# Swapping side chains in an antibody against a ribosome hibernation factor

The target was ribosome hibernation promoting factor from Verrucomicrobiota: MQIQWNPQGIKLTAPLYSYIEKKLQKLKRYEDRIVAAHVTVQHDPPKASLNKQAFVVKVHLSLPGPDLHAEDHGHDLYQAIDLITDRLEGQLRRRKTELTEKRRHESREAKGEVHSGPPPE

The starting binder was an antibody Fv: VH: QVQLVQSGAEVKKPGSSVKVSCKASGYTSTKYLVNWVRQAPGQGLEYLGIITPNYGVTNYNEKFKGRVTITADKSTSTAYMELSSLRSEDTAVYYCAREETTYIPSAETENVWGQGTMVTVSS VL: DVVMTQSPLSLPVTLGQPASISCRSSQSLVDSDGNTYLYWFQQRPGQSPRRLIYQASKRASGVPDRFSGSGSGTDFTLKISRVEAEDVGVYYCMQDFRPTLTFGQGTKLEIK

Modelled complex:
């Protein structure tokens, strides 16, 4: 998978690169056809002073079919990365389940001679 | 005030391994980075890799990937660098350098170097 | 890897005179927020390196104001306004914009 980086108020250190890459590679267990990931990492000081979750990670996954987007916050950047990885895993798992059910429904309709209307115009 | 004390000089044979330690003394932030850099005699500085001791996350210079292993022991505030399959070209002074974890460097960002460890590889 | 090229590699200077060291990177070191990840280090004889300049132009804490950095993008300069005896050593530029940190070859500053 190709990863594109967009740091905002954050220096992308070598360990941070490695950590994000490792976490995103684990998503292949749920979808091996991820084309690209657009990763924004952000430090937002005004919000940090109010709620102690100054770090934001945003991920856009380019997939066959609909793309996935997620955003999570944390009190440090590694925590935010962990949270967004868990969210994306959940989204990919649900997407896989929905695609499997849709294929089963379409297969039953094709075998049972389901009447279909004319193509929409 | 943070100080980094490295293990003593070593003489090694080709094909062996060396493990250099880097112990931090003084009380500072627990969020920091440890870089490893070497300097062959009369030569410039060369980066080996980095670790975040709190998270155990590493990154290596690809030139040394497969031969270098960087670890840390948080309980003793000590980082380690191990270089395997030693060659005469690995003869160098090995430095650890501690940097406070700041996401954008500032004037106060900690940058402290150890005294260096001479590793001599002779056949 | 980002290639860092310094000139000159040897710099004899008379005490009290200015000194200037150039560094060129093979790629821009500026991020989307305008931060420049170019650093200057000093290594005195027999000592470990010491950071002088961060973000191309900003002095680290405790560095004398006779040291200044300038430049943008790929071309950078370290200047010493009046060289003192304690300034003898080797000066390195370094980038950490890309994961593999790379150093210039070093510039050896000597007193004539």
């Amino acid at each position: 998978m190709q990863i594109q980086w967009n740091p905002q108020g954050i220096k992308l250190t070598a360990p941070l690169y490695s950590y994000i890459e490792k976490k995103l590679q684990k998503l292949k267990r749920y979808e091996d056809r991820i084309v690209a990931a657009h990763v924004t990492v952000q430090h937002d000081p005004p919000k940090a002073s109010l709620n102690k979750q100054a770090f934001v990670v945003k991920v856009h996954l380019s997939l066959p079919g609909p793309d996935l987007h997620a955003e999570d916050h944390g009190h440090d950047l590694y925590q935010a990365i962990d949270l967004i990885t868990d969210r994306l895993e959940g989204q990919l798992r649900r997407r896989k389940t929905e695609l499997t059910e849709k294929r089963r429904h379409e297969s039953r309709e094709a075998k049972g001679e389901v009447h279909s209307g004319p193509p929409p115009e | 005030q943070v100080q980094l004390v490295q293990s003593g000089a070593e003489v090694k044979k080709p094909g062996s391994s060396v493990k250099v330690s880097c112990k931090a003394s003084g009380y500072t932030s627990t969020k920091y980075l440890v870089n490893w850099v070497r300097q062959a005699p009369g030569q410039g500085l060369e980066y080996l890799g980095i670790i975040t001791p709190n998270y155990g996350v590493t990154n290596y210079n690809e030139k040394f990937k497969g031969r270098v292993t960087i670890t840390a022991d948080k309980s003793t505030s000590t980082a380690y660098m191990e270089l395997s399959s030693l060659r005469s070209e690995d003869t160098a002074v090995y430095y650890c350098a501690r940097e406070e974890t700041t996401y954008i460097p500032s004037a106060e960002t900690e940058n402290v170097w150890g005294q260096g460890t001479m590793v001599t590889v002779s056949s | 890897d980002v290639v860092m090229t310094q000139s000159p590699l040897s710099l004899p200077v008379t005490l009290g005179q200015p000194a200037s060291i150039s560094c060129r990177s093979s790629q821009s070191l500026v991020d989307s927020d305008g931060n420049t990840y170019l650093y200057w280090f000093q290594q005195r004889p027999g000592q470990s390196p010491r950071r002088l300049i961060y973000q191309a132009s900003k002095r680290a804490s405790g560095v004398p104001d006779r040291f200044s950095g300038s430049g943008s993008g790929t071309d950078f300069t370290l200047k010493i306004s009046r060289v003192e005896a304690e300034d003898v050593g080797v000066y390195y530029c370094m980038q950490d914009f890309r994961p593999t940190l790379t150093f210039g070859q070093g510039t050896k500053l000597e007193i004539k």

The site centred on the target's loop from Q8 to T13 and the following helix, A14 to Y19, with F55, D76 and Y78 nearby. In the starting model, CDR-H2 covered the helix around P15, while CDR-H3 and the VL loops surrounded K11.

Antibody residues are marked VH or VL and numbered sequentially along each chain; unmarked residues belong to the target. All structures and binding effects here were computed, not measured.

## VH V57L + VH I104E

Predicted affinity fell when VH V57L and VH I104E were made together. VH V57, in CDR-H2, had rested against P15 and Y19, and VH I104, in CDR-H3, against G9, I10 and K11. The mutant could not be placed reliably. Extra bulk by the helix or a charge replacing a hydrophobic contact could have been responsible.

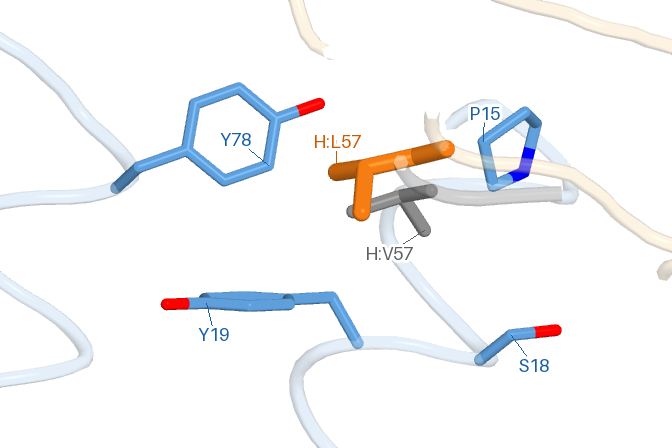
VH V57L near P15, S18, Y19 and Y78, with the old side chain gray, the new one orange and target residues blue. Dashes in these pictures mark polar contacts in a single prediction; only those that persist from model to model count as bonds in the text.

## VH N111L

The CDR-H3 swap VH N111L was predicted to be deleterious. The asparagine had no lasting contact with the target, and the mutant's binding mode was uncertain, so contacts did not explain the loss. The starting antibody remained the working design.

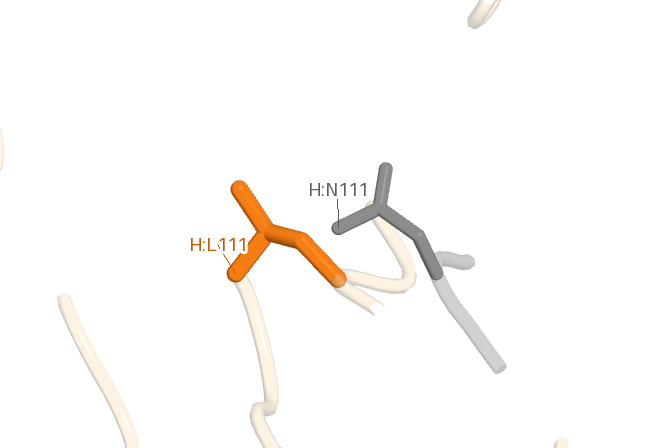
VH N111L laid onto the earlier design's pose, with no target residue close enough to draw.

## VH T102S + VL D33E

The modelled interaction got stronger with VH T102S + VL D33E, and both swaps entered the working design. Neither threonine nor serine at VH 102 engaged the target steadily. In CDR-L1, the longer VL E33 did what the aspartate had done, lying against Q8 and hydrogen-bonding to the G9 backbone.

Within CDR-H3, however, contact with G9 and I10 passed from VH I104 to VH P105. The loop may have settled into a better fit, though neither swap could be credited alone.

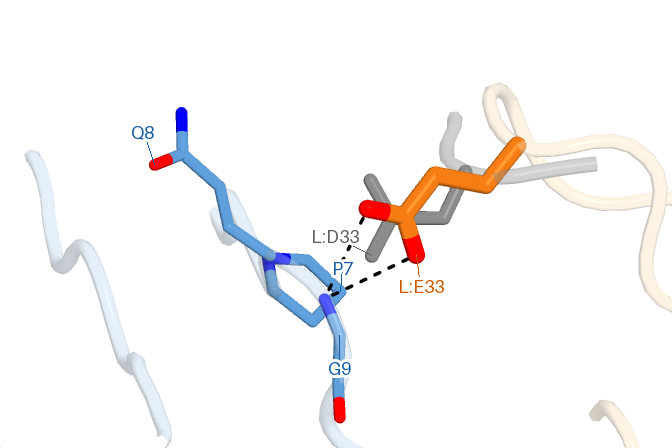
VL D33E beside P7, Q8 and G9.

## VH I104L

VH I104L was predicted to diminish binding sharply and was dropped. The isoleucine had by now only grazed G9, yet its isomer left the complex without a dependable pose. So faint a contact did not account for so large an effect.

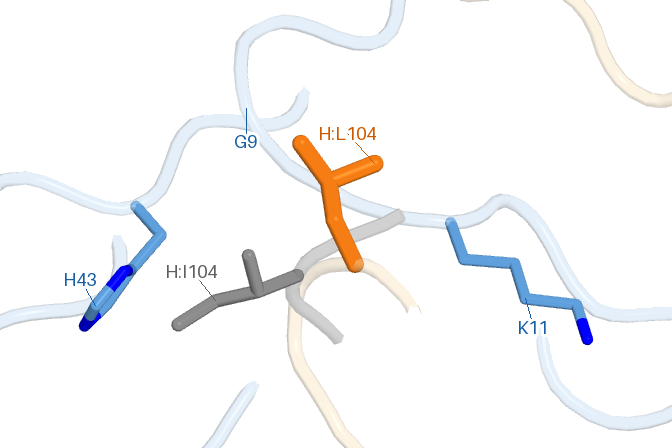
VH I104L with G9, K11 and H43.

## VH N59W

With VH N59W in CDR-H2, predicted affinity fell steeply. The asparagine had sat against A14 and hydrogen-bonded to S18. No trustworthy pose emerged for the mutant, but a large indole was probably a poor substitute for a small polar group so close to the helix.

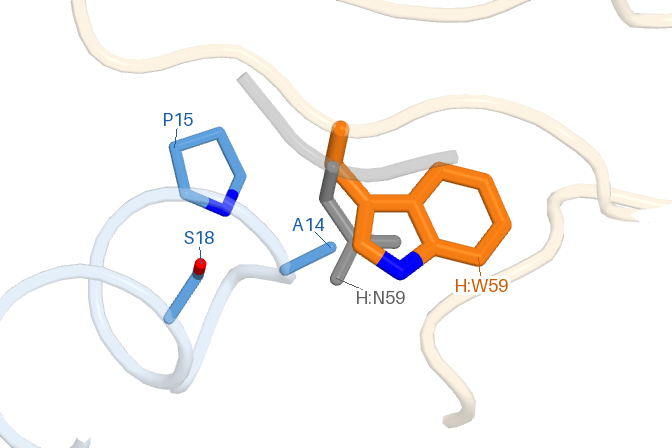
VH N59W next to A14, P15 and S18.

## VH Y103N

VH Y103N was predicted to be strongly deleterious. This CDR-H3 tyrosine had nestled against I10, F55 and L77 while its backbone hydrogen-bonded to that of K11. The mutant's placement was uncertain. Asparagine was presumably too short and polar to cover that hydrophobic patch, and the tyrosine stayed.

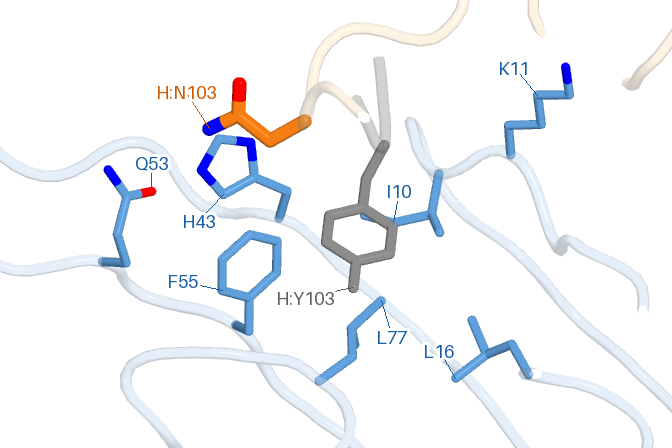
VH Y103N laid onto the earlier design's pose, among target residues including I10, K11, F55 and L77.

## VH T52E

Predicted affinity rose with VH T52E, which joined the working design. The CDR-H2 threonine had touched P15; glutamate kept that contact and also reached Y78, while VH P105 lost touch with I10. No salt bridge appeared for the new carboxylate, so the gain may have come from the longer side chain lying against the aromatic ring.

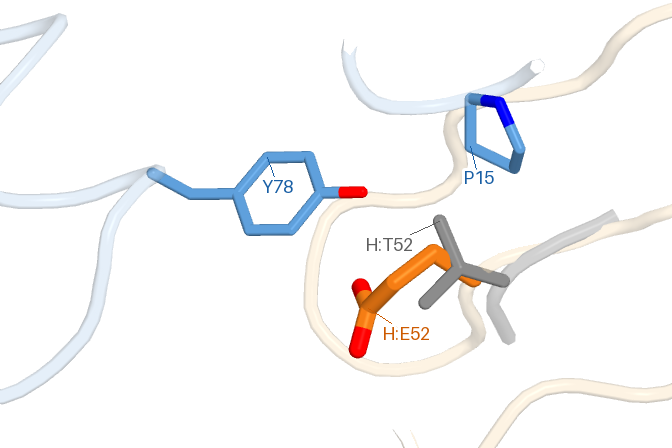
VH T52E beside P15 and Y78.

## VH A107V

VH A107V, in CDR-H3, was predicted to be neutral and was not kept. Neither side chain held a contact with the target. VH P105 regained I10, without any evident benefit.

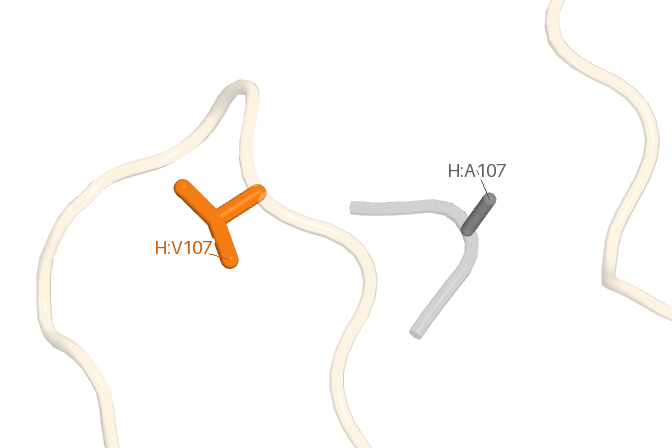
VH A107V, with the old binder laid onto the new pose and no target residue near enough to show.

## VH Y103R + VH I104L

Pairing VH Y103R with VH I104L left predicted affinity about level, so the working design stood. The tyrosine had contacted I10, H43 and F55, with hydrogen bonds to H43 and the K11 backbone. Arginine retained only the packing against H43. Meanwhile, VH L104 spread across G9, I10 and K11, where isoleucine had met just G9, and VL P99 lost Y17.

VH I104L alone had been very costly in an earlier background. Here the leucine may have made up for contacts that its neighbour surrendered, suggesting that these positions acted together.

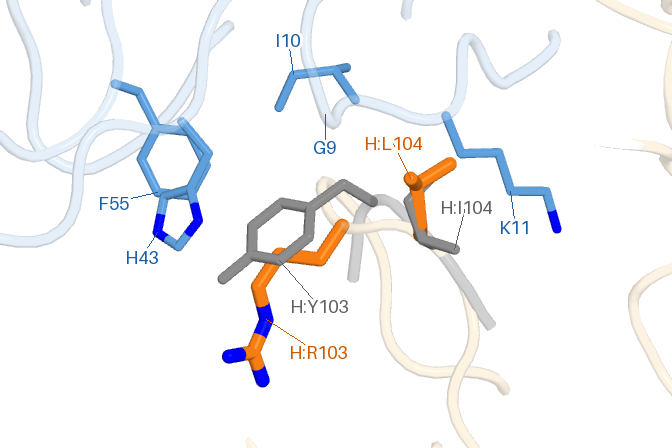
VH Y103R + VH I104L with G9, I10, K11, H43 and F55.

## VH E52H + VL E33D

The modelled interaction got much weaker with VH E52H + VL E33D, and both glutamates stayed. Histidine still met P15 and Y78. The shorter aspartate kept its hydrogen bond to the G9 backbone but lost Q8, and VH Y55 stopped packing against D76. Reduced reach in VL or altered charge and shape in VH could have mattered; this mutant did not separate them.

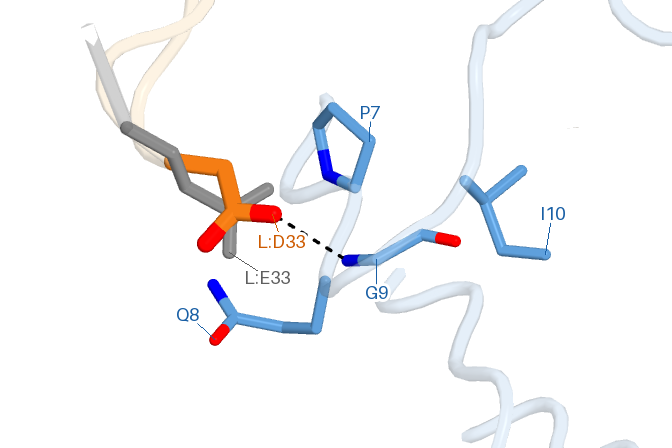
VL E33D alongside P7, Q8, G9 and I10.

## VL L101Y

VL L101Y was predicted to boost binding and was carried forward. The CDR-L3 leucine had made no persistent target contact, whereas tyrosine leaned on A14 and hydrogen-bonded to its backbone. Its length and hydroxyl apparently suited the start of the helix, where backbone groups often lack partners.

Elsewhere, the VH T58 backbone gained a hydrogen bond to S18, VL R98 formed one to Y17, and VH P105 returned to I10.

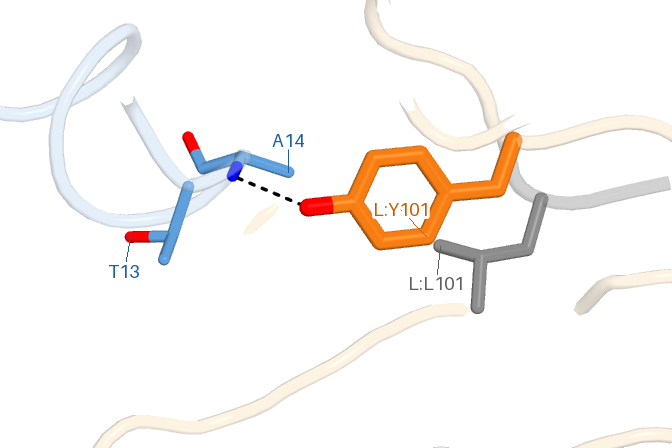
VL L101Y beside T13 and A14.

## VH I50L

Predicted affinity fell a long way with VH I50L in CDR-H2. Leucine touched P15 just as isoleucine had, but its surroundings changed. VH L33 moved from T13 to P15, VH E52 lost Y78, and the bond between VH T58 and S18 disappeared. Moving the side chain's branch point seemed to have disturbed a close fit.

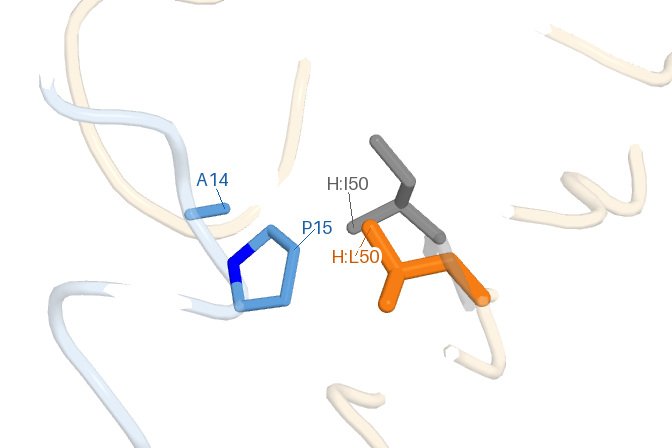
VH I50L with A14 and P15.

## VH I50M

VH I50M was predicted to diminish binding greatly. Methionine added A14 to the existing P15 contact, while VH Y103 gained H43 and VH I104 gained G9. Against that, VH Y103 lost L77, VH P105 lost G9, and VH T58 again lost its bond to S18. The new contacts were apparently poor replacements for the old.

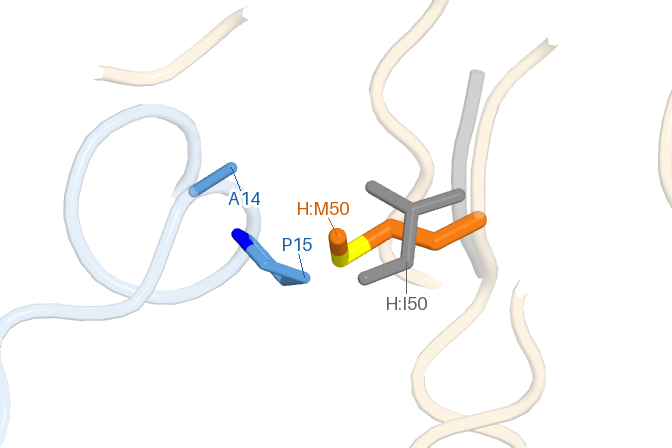
VH I50M near A14 and P15.

## VH K31R

The modelled interaction was essentially unchanged by VH K31R, so lysine stayed. In the working design, this CDR-H1 residue formed a salt bridge with D76, which arginine merely brushed. That charge pair may therefore have contributed little, as is common for salt bridges exposed to water.

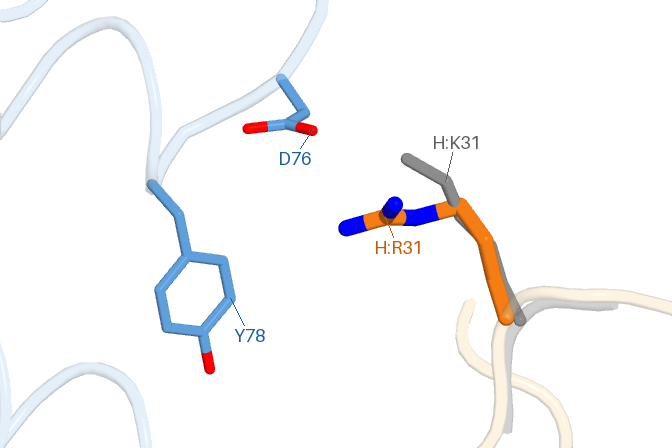
VH K31R beside D76 and Y78.

## VH I50W

VH I50W was predicted to be highly deleterious and was discarded. Isoleucine had fitted against P15, but the tryptophan mutant gave no reliable arrangement. Its rigid double ring was probably too large for the space.

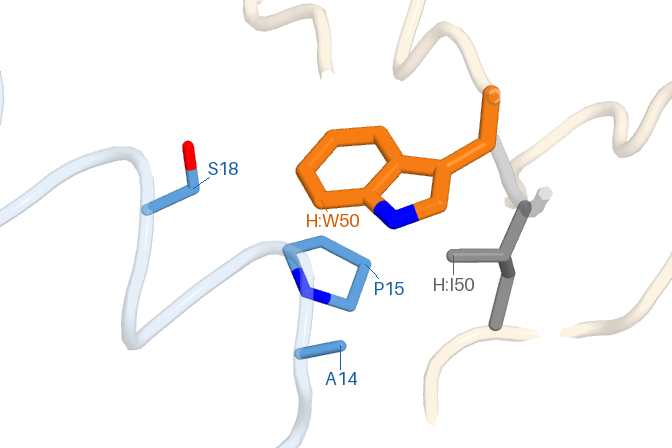
VH I50W with A14, P15 and S18.

## The final design

The best design combined VH T52E + VH T102S + VL D33E + VL L101Y. Its predicted affinity was far above that of the start, and its interface was modelled with confidence.

Its sequence was: VH: QVQLVQSGAEVKKPGSSVKVSCKASGYTSTKYLVNWVRQAPGQGLEYLGIIEPNYGVTNYNEKFKGRVTITADKSTSTAYMELSSLRSEDTAVYYCAREETSYIPSAETENVWGQGTMVTVSS VL: DVVMTQSPLSLPVTLGQPASISCRSSQSLVDSEGNTYLYWFQQRPGQSPRRLIYQASKRASGVPDRFSGSGSGTDFTLKISRVEAEDVGVYYCMQDFRPTYTFGQGTKLEIK

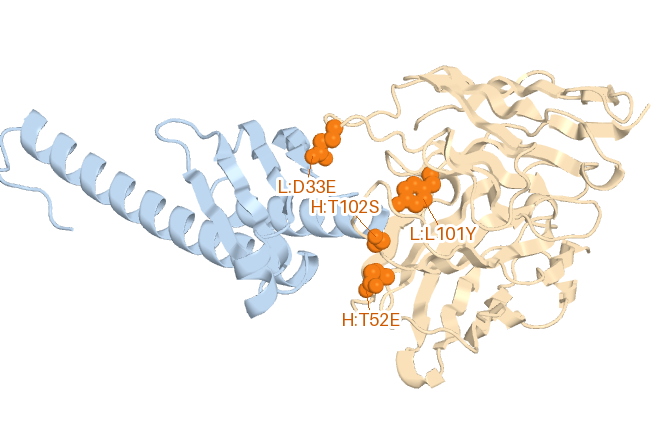
The final complex, with the target pale blue, the binder pale orange and side chains that differ from the start as orange spheres.

## What this target wants from a binder

At the helix, the predictions favored a close fit around P15, supplied by VH I50, VH E52 and VH V57. Isoleucine was preferred at VH 50 over every alternative tried, and glutamate at VH 52 extended the contact to Y78. The small, polar VH N59 served S18, while VL Y101 had the reach to hydrogen-bond to the A14 backbone.

At the loop, the favored model gave K11 acidic partners in VH E99 and VL D96, flanked by VL Y37 and VL Y39. The aromatic VH Y103 covered I10, F55 and L77, VH P105 lay along G9 to K11, and VL E33 met Q8 and G9, although its benefit was never isolated.

The predictions argued against tryptophan at VH 50 or VH 59 and against a short polar residue at VH 103. They also cautioned against assuming that conservative or noncontacting swaps were safe: leucine alone at VH 50, VH 104 or VH 111 weakened modelled binding.